# Mutations in an antibody Fv directed at glucose 1-dehydrogenase 1

Target, from bacterial glucose 1-dehydrogenase 1: MKRLEGKTAIVTGAAQGLGEAIAIRLAKEGCAGVTLADLQTEKAQAVAQGIEAESPWCKTLVVKCDVTSEADVIEMVQRHLQAFGKLDIMVANAGILIAHDITEFPADQWKRW

Starting Fv: VH: QVQLVQSGAEVKKPGASVKVSCKASGYTITGHPMHWVRQAPGQGLEWIGKIIPLKGDTHFNQKFEDRATLTVDRSTSTVYMELSSLRSEDTAVYYCAKQYGKALDYWGQGTTVTVSS VL: DIQMTQSPSSLSASVGDRVTITCRTSGNDKWGVAWYQQKPGKAPKLLIYNADKLADAVPSRFSGSGSGTDYTLTISSLQPEDFATYYCQHGDGETFTFGGGTKVEIK

Predicted structure:
């Protein structure tokens, strides 16, 4: 059984660099769902396609998200929950997330990356 | 411990509406969609729809889309299902159920709705 | 808009028997179906998710298998408390669908 089998994750800044590498690694470790959030959605889609080819157990979702926009962050989580039914892992790679009622990161006291 | 507690049994006349509540405890409701499923006497499970409490977006079985409404009160962690224009074939036990991944891991105790003249 | 065909609709078995229930979907399911047990007058209880994963506190005599469109629930050695109705279920980002159910009765 893979270490993250069945888990679902959101990775911000997932179109390239560290975020891309993290998304790939989460899928290889067994995640059933990975949301790749980035402003550069074409690059994120290419990452998502590569993940599904290399990790066929993993379904991906690409979301355009400006992490400085509370509305975008809430929509990102809403779409993730619609697609995957739960959120286990949040990787705030793209910087500060500002969102009310995300269980790990309340809007008023977000940790900075 | 996750718990879903539903409101009590209802008896309604044809043409009326019914509103059933489902109070969630033991988890944060904005983290998981909530579903409604019904079961007529001697019949199988029938999916009605779901609500995603974070923004309140809903998705329905097409059969119920015109008559069912799902709402949430996040401050009380309570989801509501309203079914309008009731008919005798709407007589059933109505369940709320919490989504976890692609499955429904916790269920309410059920609410019996009887529609009769 | 996935249709679920569950078979058989009922079966009779004795304690200790191996029981197999099948579920066919009209389209592929990437993660696999879920399985539920329901006893009379009670809410359904999750047994299996993602085709083959046991839910918490479910005895190991229950197992699931299958992929794509064909799925199976197996009870390796039927116990008295296992006489119940079993349902399979598919879900995607928009809709959920249940199979018609399989009633497992004492022979």

The site centred on a target helix running through I74 to F84 and the loop after it, with E5 and K59 on one flank and D101 on the other. In the starting design, CDR-H2 lay along the helix, CDR-H1 and CDR-H3 met G85 and K86, and the light chain reached the helix end and the E5 flank.

Heavy and light chain residues carry the prefixes H: and L:, while target residues have none. Numbering is sequential along each chain. All structures were modelled, and all binding outcomes are predictions drawn from them, not measurements. Each trial mutated the best design so far, the incumbent, and was compared with it.

## The central helix and its flanks

In trial 1, H:K55N+L:G93F ranked far worse than the starting design. H:K55 had packed against I74 and Q78 and formed a salt bridge with E75, while the backbone of L:G93 hydrogen-bonded to Q82. The variant could not be placed reliably on the target. Asparagine lacks lysine's reach and charge, so losing the salt bridge may have contributed.

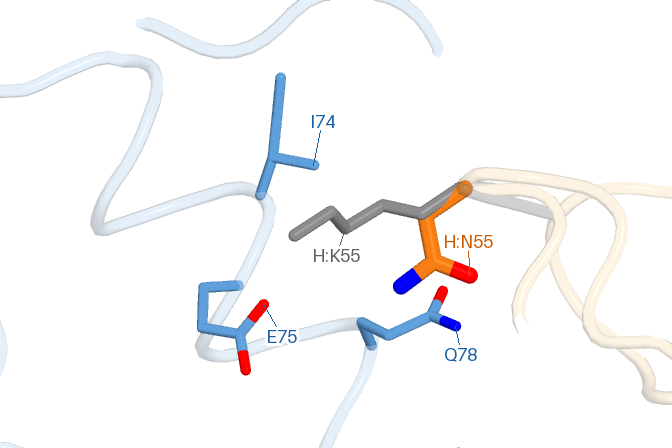
H:K55N near I74, E75 and Q78, with the variant laid onto the earlier pose (old side chain gray, new orange, target residues blue). Only one of the repeated predictions is pictured each time, with dashes for its possible hydrogen bonds; some don't hold up in repeat predictions, and the text doesn't count them.

Trial 2, H:Y100F+H:G101L+L:D92E, was predicted to bind much more weakly. H:Y100 had rested against K86, whereas the other two positions only grazed the target. No dependable pose emerged, leaving it unclear whether the lost hydroxyl, the added leucine or the longer acid mattered.

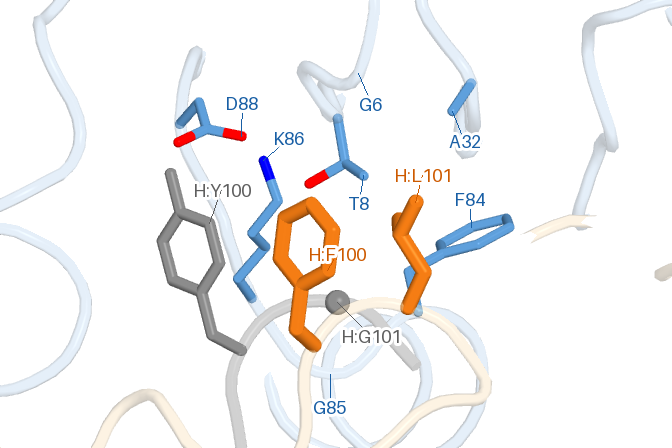
H:G101L and H:Y100F near F84, G85 and K86.

H:T30I+L:G93E, in trial 3, ranked better and became the incumbent. H:T30 had only brushed L81, but isoleucine packed on F105, a suitable partner for a nonpolar side chain. L:E93 lay against A83 in place of glycine's backbone bond to Q82, and L:W31 stopped packing on A32. The new packing plausibly outweighed these losses, though neither mutation was tested alone.

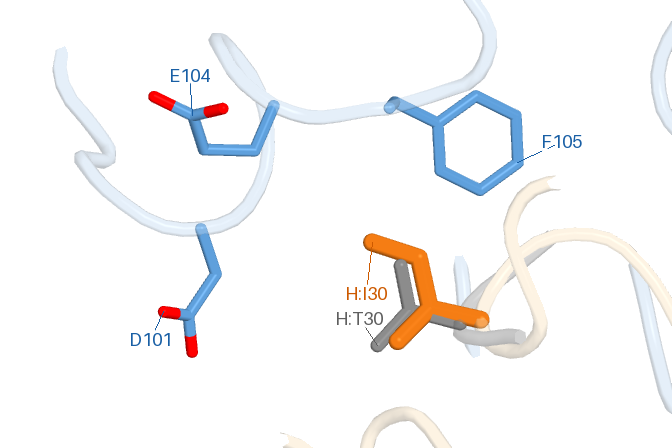
H:T30I beside D101, E104 and F105.

Predicted binding was far weaker for H:G31M+H:G101R+H:K102R in trial 4. Both glycines had sat lightly against the G85 loop, and H:K102 had hydrogen-bonded to the A83 backbone. Arginine at H:101 might have been repelled by K86, but without a credible pose this remained conjecture.

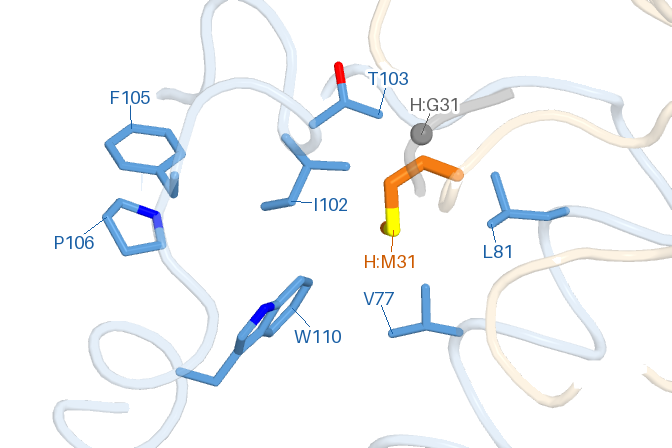
H:G31M near V77, L81, I102 and F105.

Trial 5 introduced H:D57T+L:K53Y, which ranked far worse. Threonine kept the hydrogen bond from H:57 to Q78 but lost the packing. Tyrosine packed on E5 and hydrogen-bonded to it, replacing the salt bridge of L:K53. These modest changes did not readily explain so large a drop.

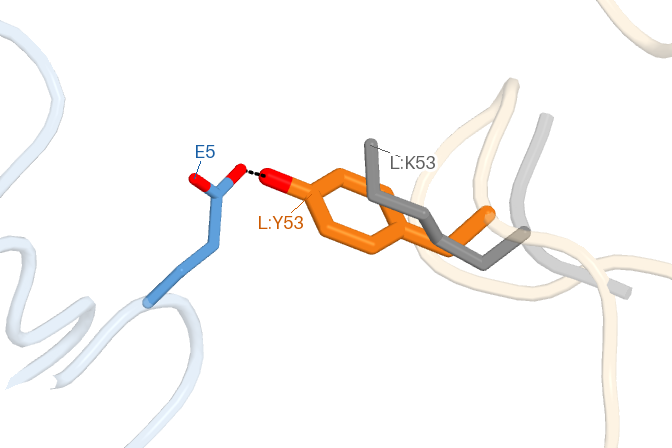
L:K53Y beside E5.

In trial 6, H:L54Y+H:K55I+H:K102T was also predicted to bind far more weakly. H:L54 had fitted against I74, V77 and Q78, and the two lysines had engaged E75 and the A83 backbone. The model settled on no clear arrangement. Removing both long, charged side chains was a possible cause, as was fitting a ring where leucine had been.

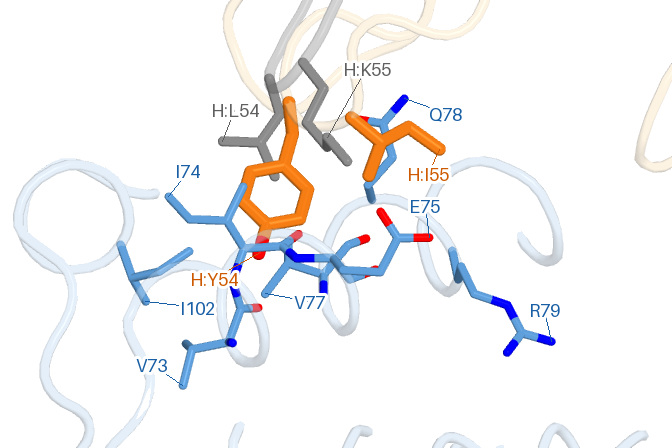
H:L54Y and H:K55I near I74, E75, V77 and Q78, with the variant laid onto the earlier pose.

H:I52V+L:E94D ranked far worse in trial 7. Each mutation removed just one carbon, yet the pose became uncertain. H:I52 had packed across Q78, L81 and Q82, whereas L:E94 hardly reached Q82, making lost helix packing the likelier explanation.

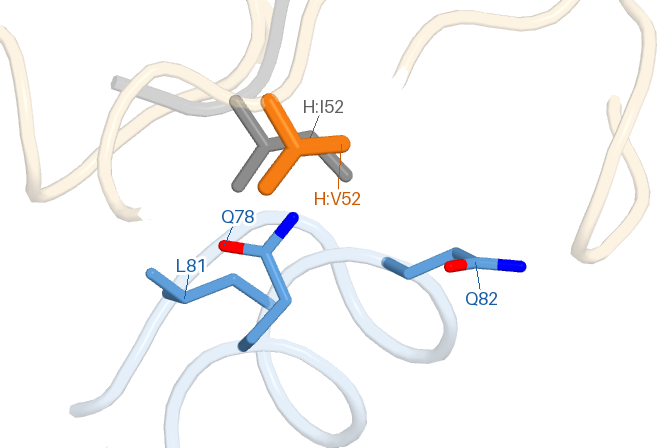
H:I52V near Q78, L81 and Q82.

## CDR-H1, CDR-H3 and the G85 loop

Trial 8, H:Y27F+H:G31F, was predicted to bind more tightly and replaced the incumbent. Where glycine had merely skimmed the surface, H:F31 packed on V77, I102 and F105, while H:D57 lost its packing on Q78 and H:H59 a hydrogen bond to Q82. Covering this hydrophobic patch probably helped. H:27 made no steady target contact in either form, although an indirect effect could not be excluded.

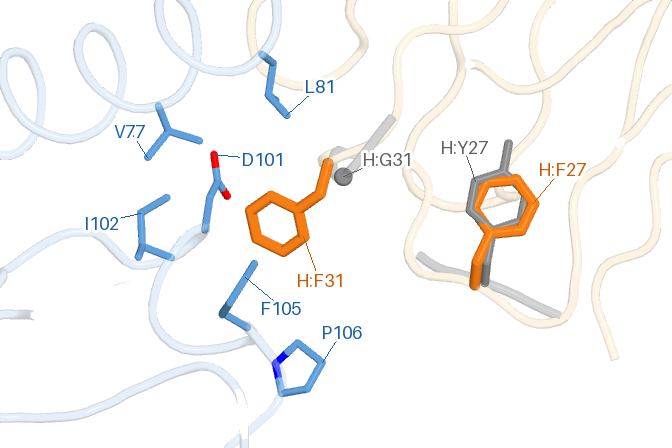
H:G31F and H:Y27F, shown with V77, I102 and F105.

With H:Y100R+H:G101P, trial 9 ranked far worse. H:Y100 had packed on K86, with H:G101 loosely alongside, and the variant gave no trustworthy pose. Arginine brought positive charge toward a lysine and proline restricted the CDR-H3 backbone, so either could have disturbed the fit.

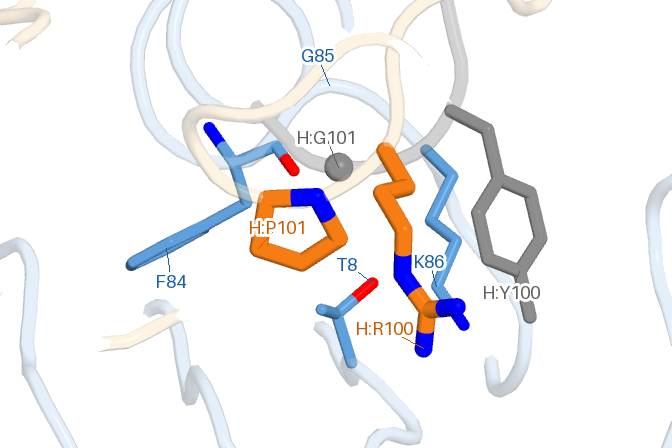
H:G101P and H:Y100R near F84, G85 and K86.

Weaker binding was predicted for H:F31I+L:E93V in trial 10. H:I31 kept F105 and gained L81 but no longer reached V77 or I102, suggesting that it covered the patch less well than a ring. L:V93 packed on Q82 instead of A83. Elsewhere, H:H59 regained its bond to Q82 and L:W31 lost its packing on F84.

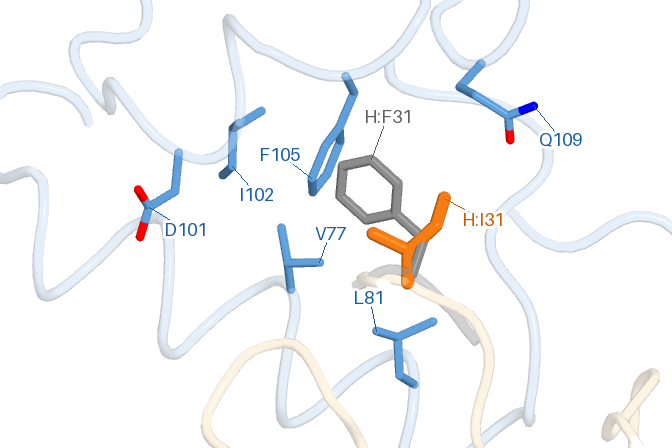
H:F31I near V77, L81, I102 and F105.

In trial 11, H:K50E+H:Y100E ranked worse. H:E100 kept the packing on K86 and added a salt bridge, but it also came close to the like-charged D88, which may have offset that attraction. H:50 lost its faint contact with Q82. New contacts from H:D57 and H:K102 to the helix did not rescue the variant.

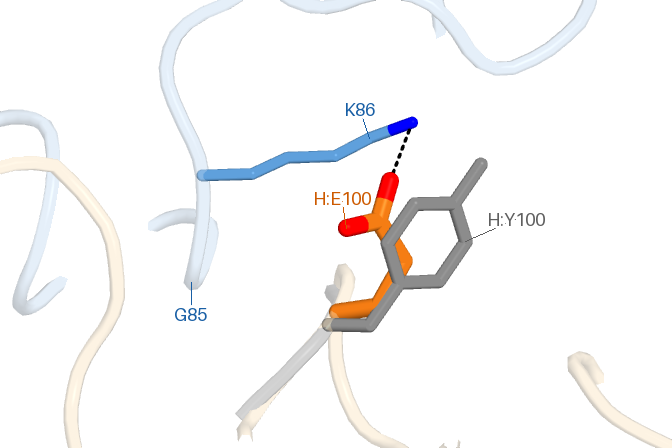
H:Y100E beside G85 and K86.

H:I30P+L:E93L, in trial 12, was predicted to bind much more weakly. H:I30 had been packing on D101 in this incumbent, whereas proline only grazed L81. L:L93 still lay against A83, and H:F31 gained L81. The contacts hardly accounted for the size of the loss, though proline may have strained CDR-H1.

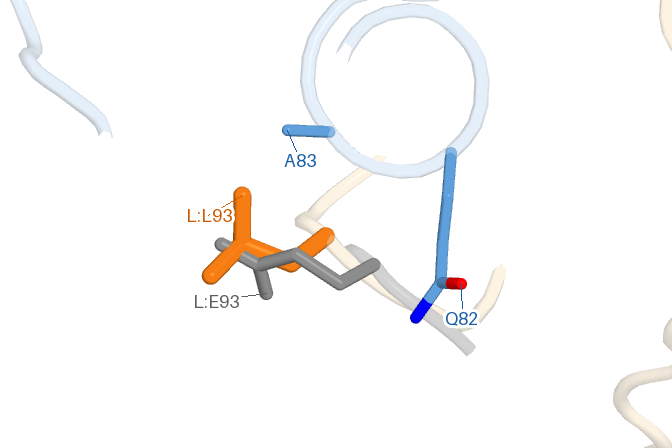
L:E93L beside Q82 and A83.

Trial 13 combined H:F31I+H:Y100R and ranked far worse. The binder shifted on the target, so that H:I31 met Q78 instead of the hydrophobic patch, and H:R100 left K86 to pack on G85 and bond to its backbone. H:I52 lost L81 and Q82, and H:P33 moved from G85 to Q82. Altering two anchors together had apparently let the Fv slip.

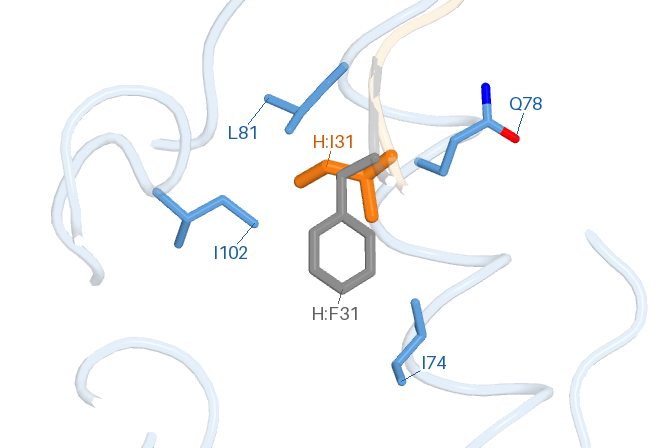
H:F31I near I74, Q78, L81 and I102, with the old binder laid onto the new pose.

In trial 14, H:P33N+H:Y100H+H:G101L ranked better and became the incumbent. H:P33 had only packed on G85; asparagine kept that contact and added hydrogen bonds to the L81 and G85 backbones, the latter through its own backbone, which in proline has no NH to donate. H:H100 retained tyrosine's packing on K86, hydrogen-bonded to it and reached G6. H:L101 replaced glycine's loose contact with packing on A32 and K86 and a backbone bond to F84.

H:F31 also gained a backbone bond to L87, while L:K53 lost its salt bridge with E5. The run of backbone pairing probably helped, but no single mutation could be credited. H:G101L had also appeared in trial 2, so its effect may have depended on the surrounding residues.

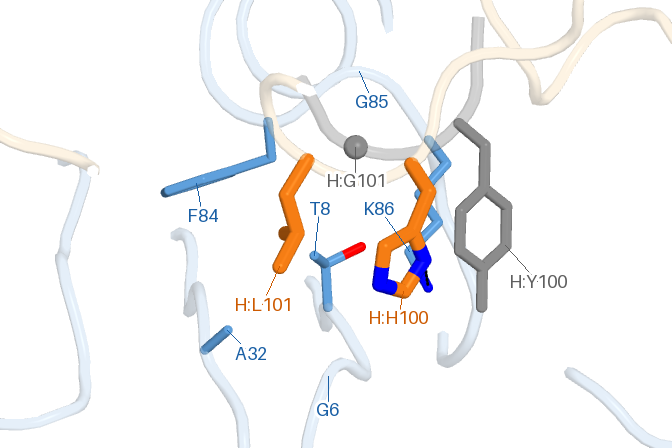
H:G101L and H:Y100H near G6, A32, F84, G85 and K86.

Trial 15, H:N33D+H:K102E, was predicted to bind far more weakly. The original side chains had hydrogen-bonded to the backbones of L81 and A83, and the variant had no reliable pose. Carboxylates cannot normally donate hydrogen bonds, so they were probably poor partners for the carbonyls at the helix end.

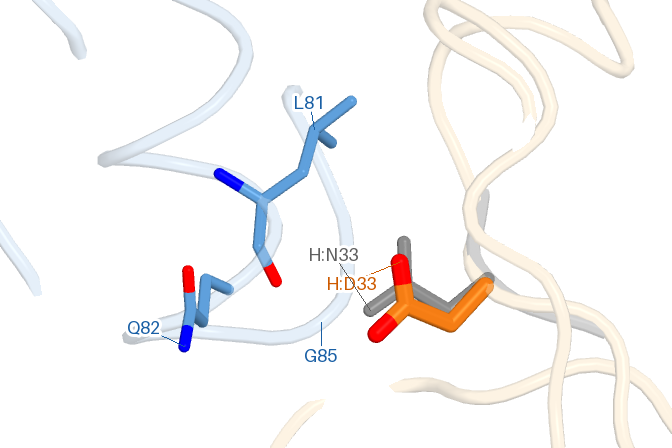
H:N33D near L81, Q82 and G85, with the variant laid onto the earlier pose.

## The F105 loop and the I74 end of the helix

H:T28F+H:K55H ranked worse in trial 16. H:F28 exchanged threonine's contact with P106 for packing on I102, T103 and F105. H:H55 still lay on I74 and Q78 but lacked the E75 salt bridge, and H:L54 lost L81. As in trials 1 and 6, losing the lysine's charge was a plausible cost.

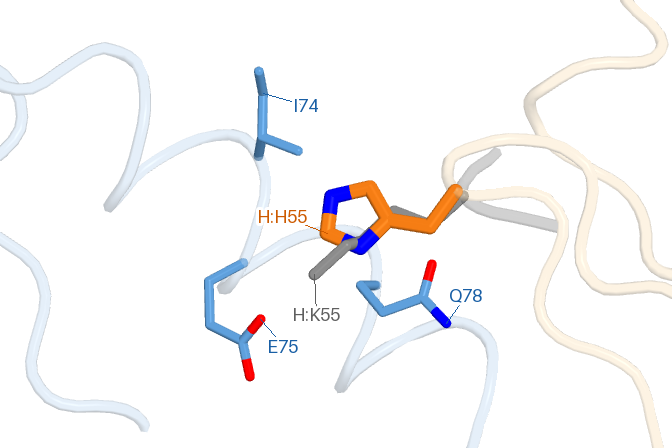
H:K55H beside I74, E75 and Q78.

Predicted binding was essentially unchanged by H:T28Y+H:I30L+H:F31Y in trial 17, and the incumbent stayed. H:Y28 gave up P106, and both tyrosines hydrogen-bonded to the D101 backbone. H:L30 packed on D101, whereas isoleucine had by then only brushed L81. H:Y31 kept V77 and L87 but traded F105 for I102. Gains and losses seemed to balance.

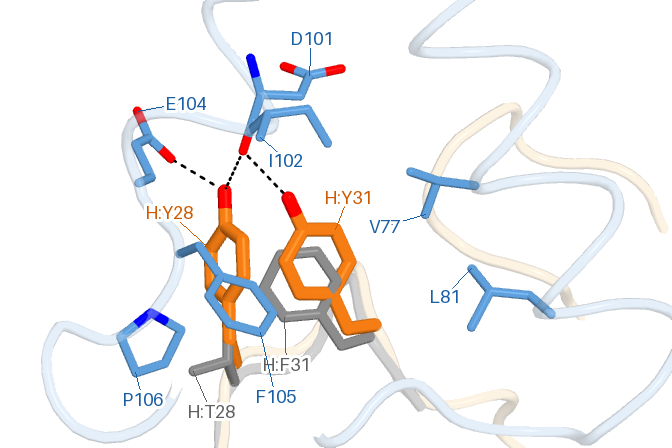
H:F31Y and H:T28Y near V77, D101, I102, F105 and P106.

In trial 18, H:L54R+H:K102R+L:K30T ranked about level with the incumbent and was not kept. H:R54 held I74 and V77 but lost Q78 and L81, the latter now met by H:P53. H:R102 preserved the bond to the A83 backbone, and L:T30 bonded to K59 through its side chain instead of its backbone. L:K53 recovered its salt bridge with E5, perhaps offsetting the lost packing.

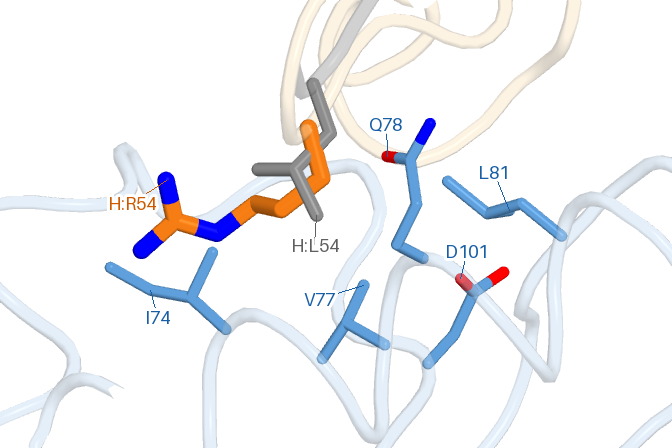
H:L54R near I74, V77, Q78 and L81.

## The interface as a whole

The best design came from trial 14 and carried H:Y27F+H:T30I+H:G31F+H:P33N+H:Y100H+H:G101L+L:G93E. It was predicted to bind far more tightly than the starting Fv, with a confidently modelled interface.

Final Fv: VH: QVQLVQSGAEVKKPGASVKVSCKASGFTIIFHNMHWVRQAPGQGLEWIGKIIPLKGDTHFNQKFEDRATLTVDRSTSTVYMELSSLRSEDTAVYYCAKQHLKALDYWGQGTTVTVSS VL: DIQMTQSPSSLSASVGDRVTITCRTSGNDKWGVAWYQQKPGKAPKLLIYNADKLADAVPSRFSGSGSGTDYTLTISSLQPEDFATYYCQHGDEETFTFGGGTKVEIK

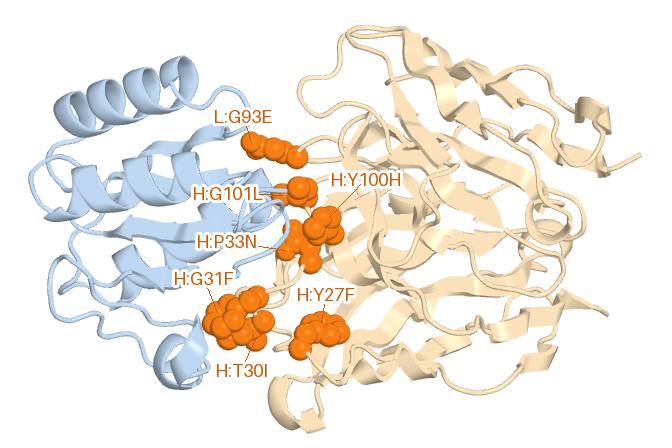
The final complex, with the target pale blue, the binder pale orange and side chains that differ from the start as orange spheres.

Because mutations came in groups, preferences at single positions remained inferences. The predictions favored an aromatic ring at H:31 over the patch formed by V77, L87, I102 and F105, and backbone pairing with F84, G85 and L87. Around that loop they favored a hydrogen-bond donor such as asparagine at H:33, histidine at H:100 against K86, leucine at H:101 against A32, and lysine or arginine at H:102 for the A83 backbone.

Along the helix, they favored isoleucine at H:52, a side chain at H:54 able to pack on I74 and V77, lysine at H:55 opposite E75, and aspartate at H:57 for Q78. On the light chain, the best design kept L:W31 against K59 and F84 and placed glutamate at L:93 by the helix end.

The predictions argued against acids at H:33 and H:102, charged residues at H:100, proline at H:30 or H:101, isoleucine at H:31, hydrophobic residues at L:93, and giving up the E75 salt bridge.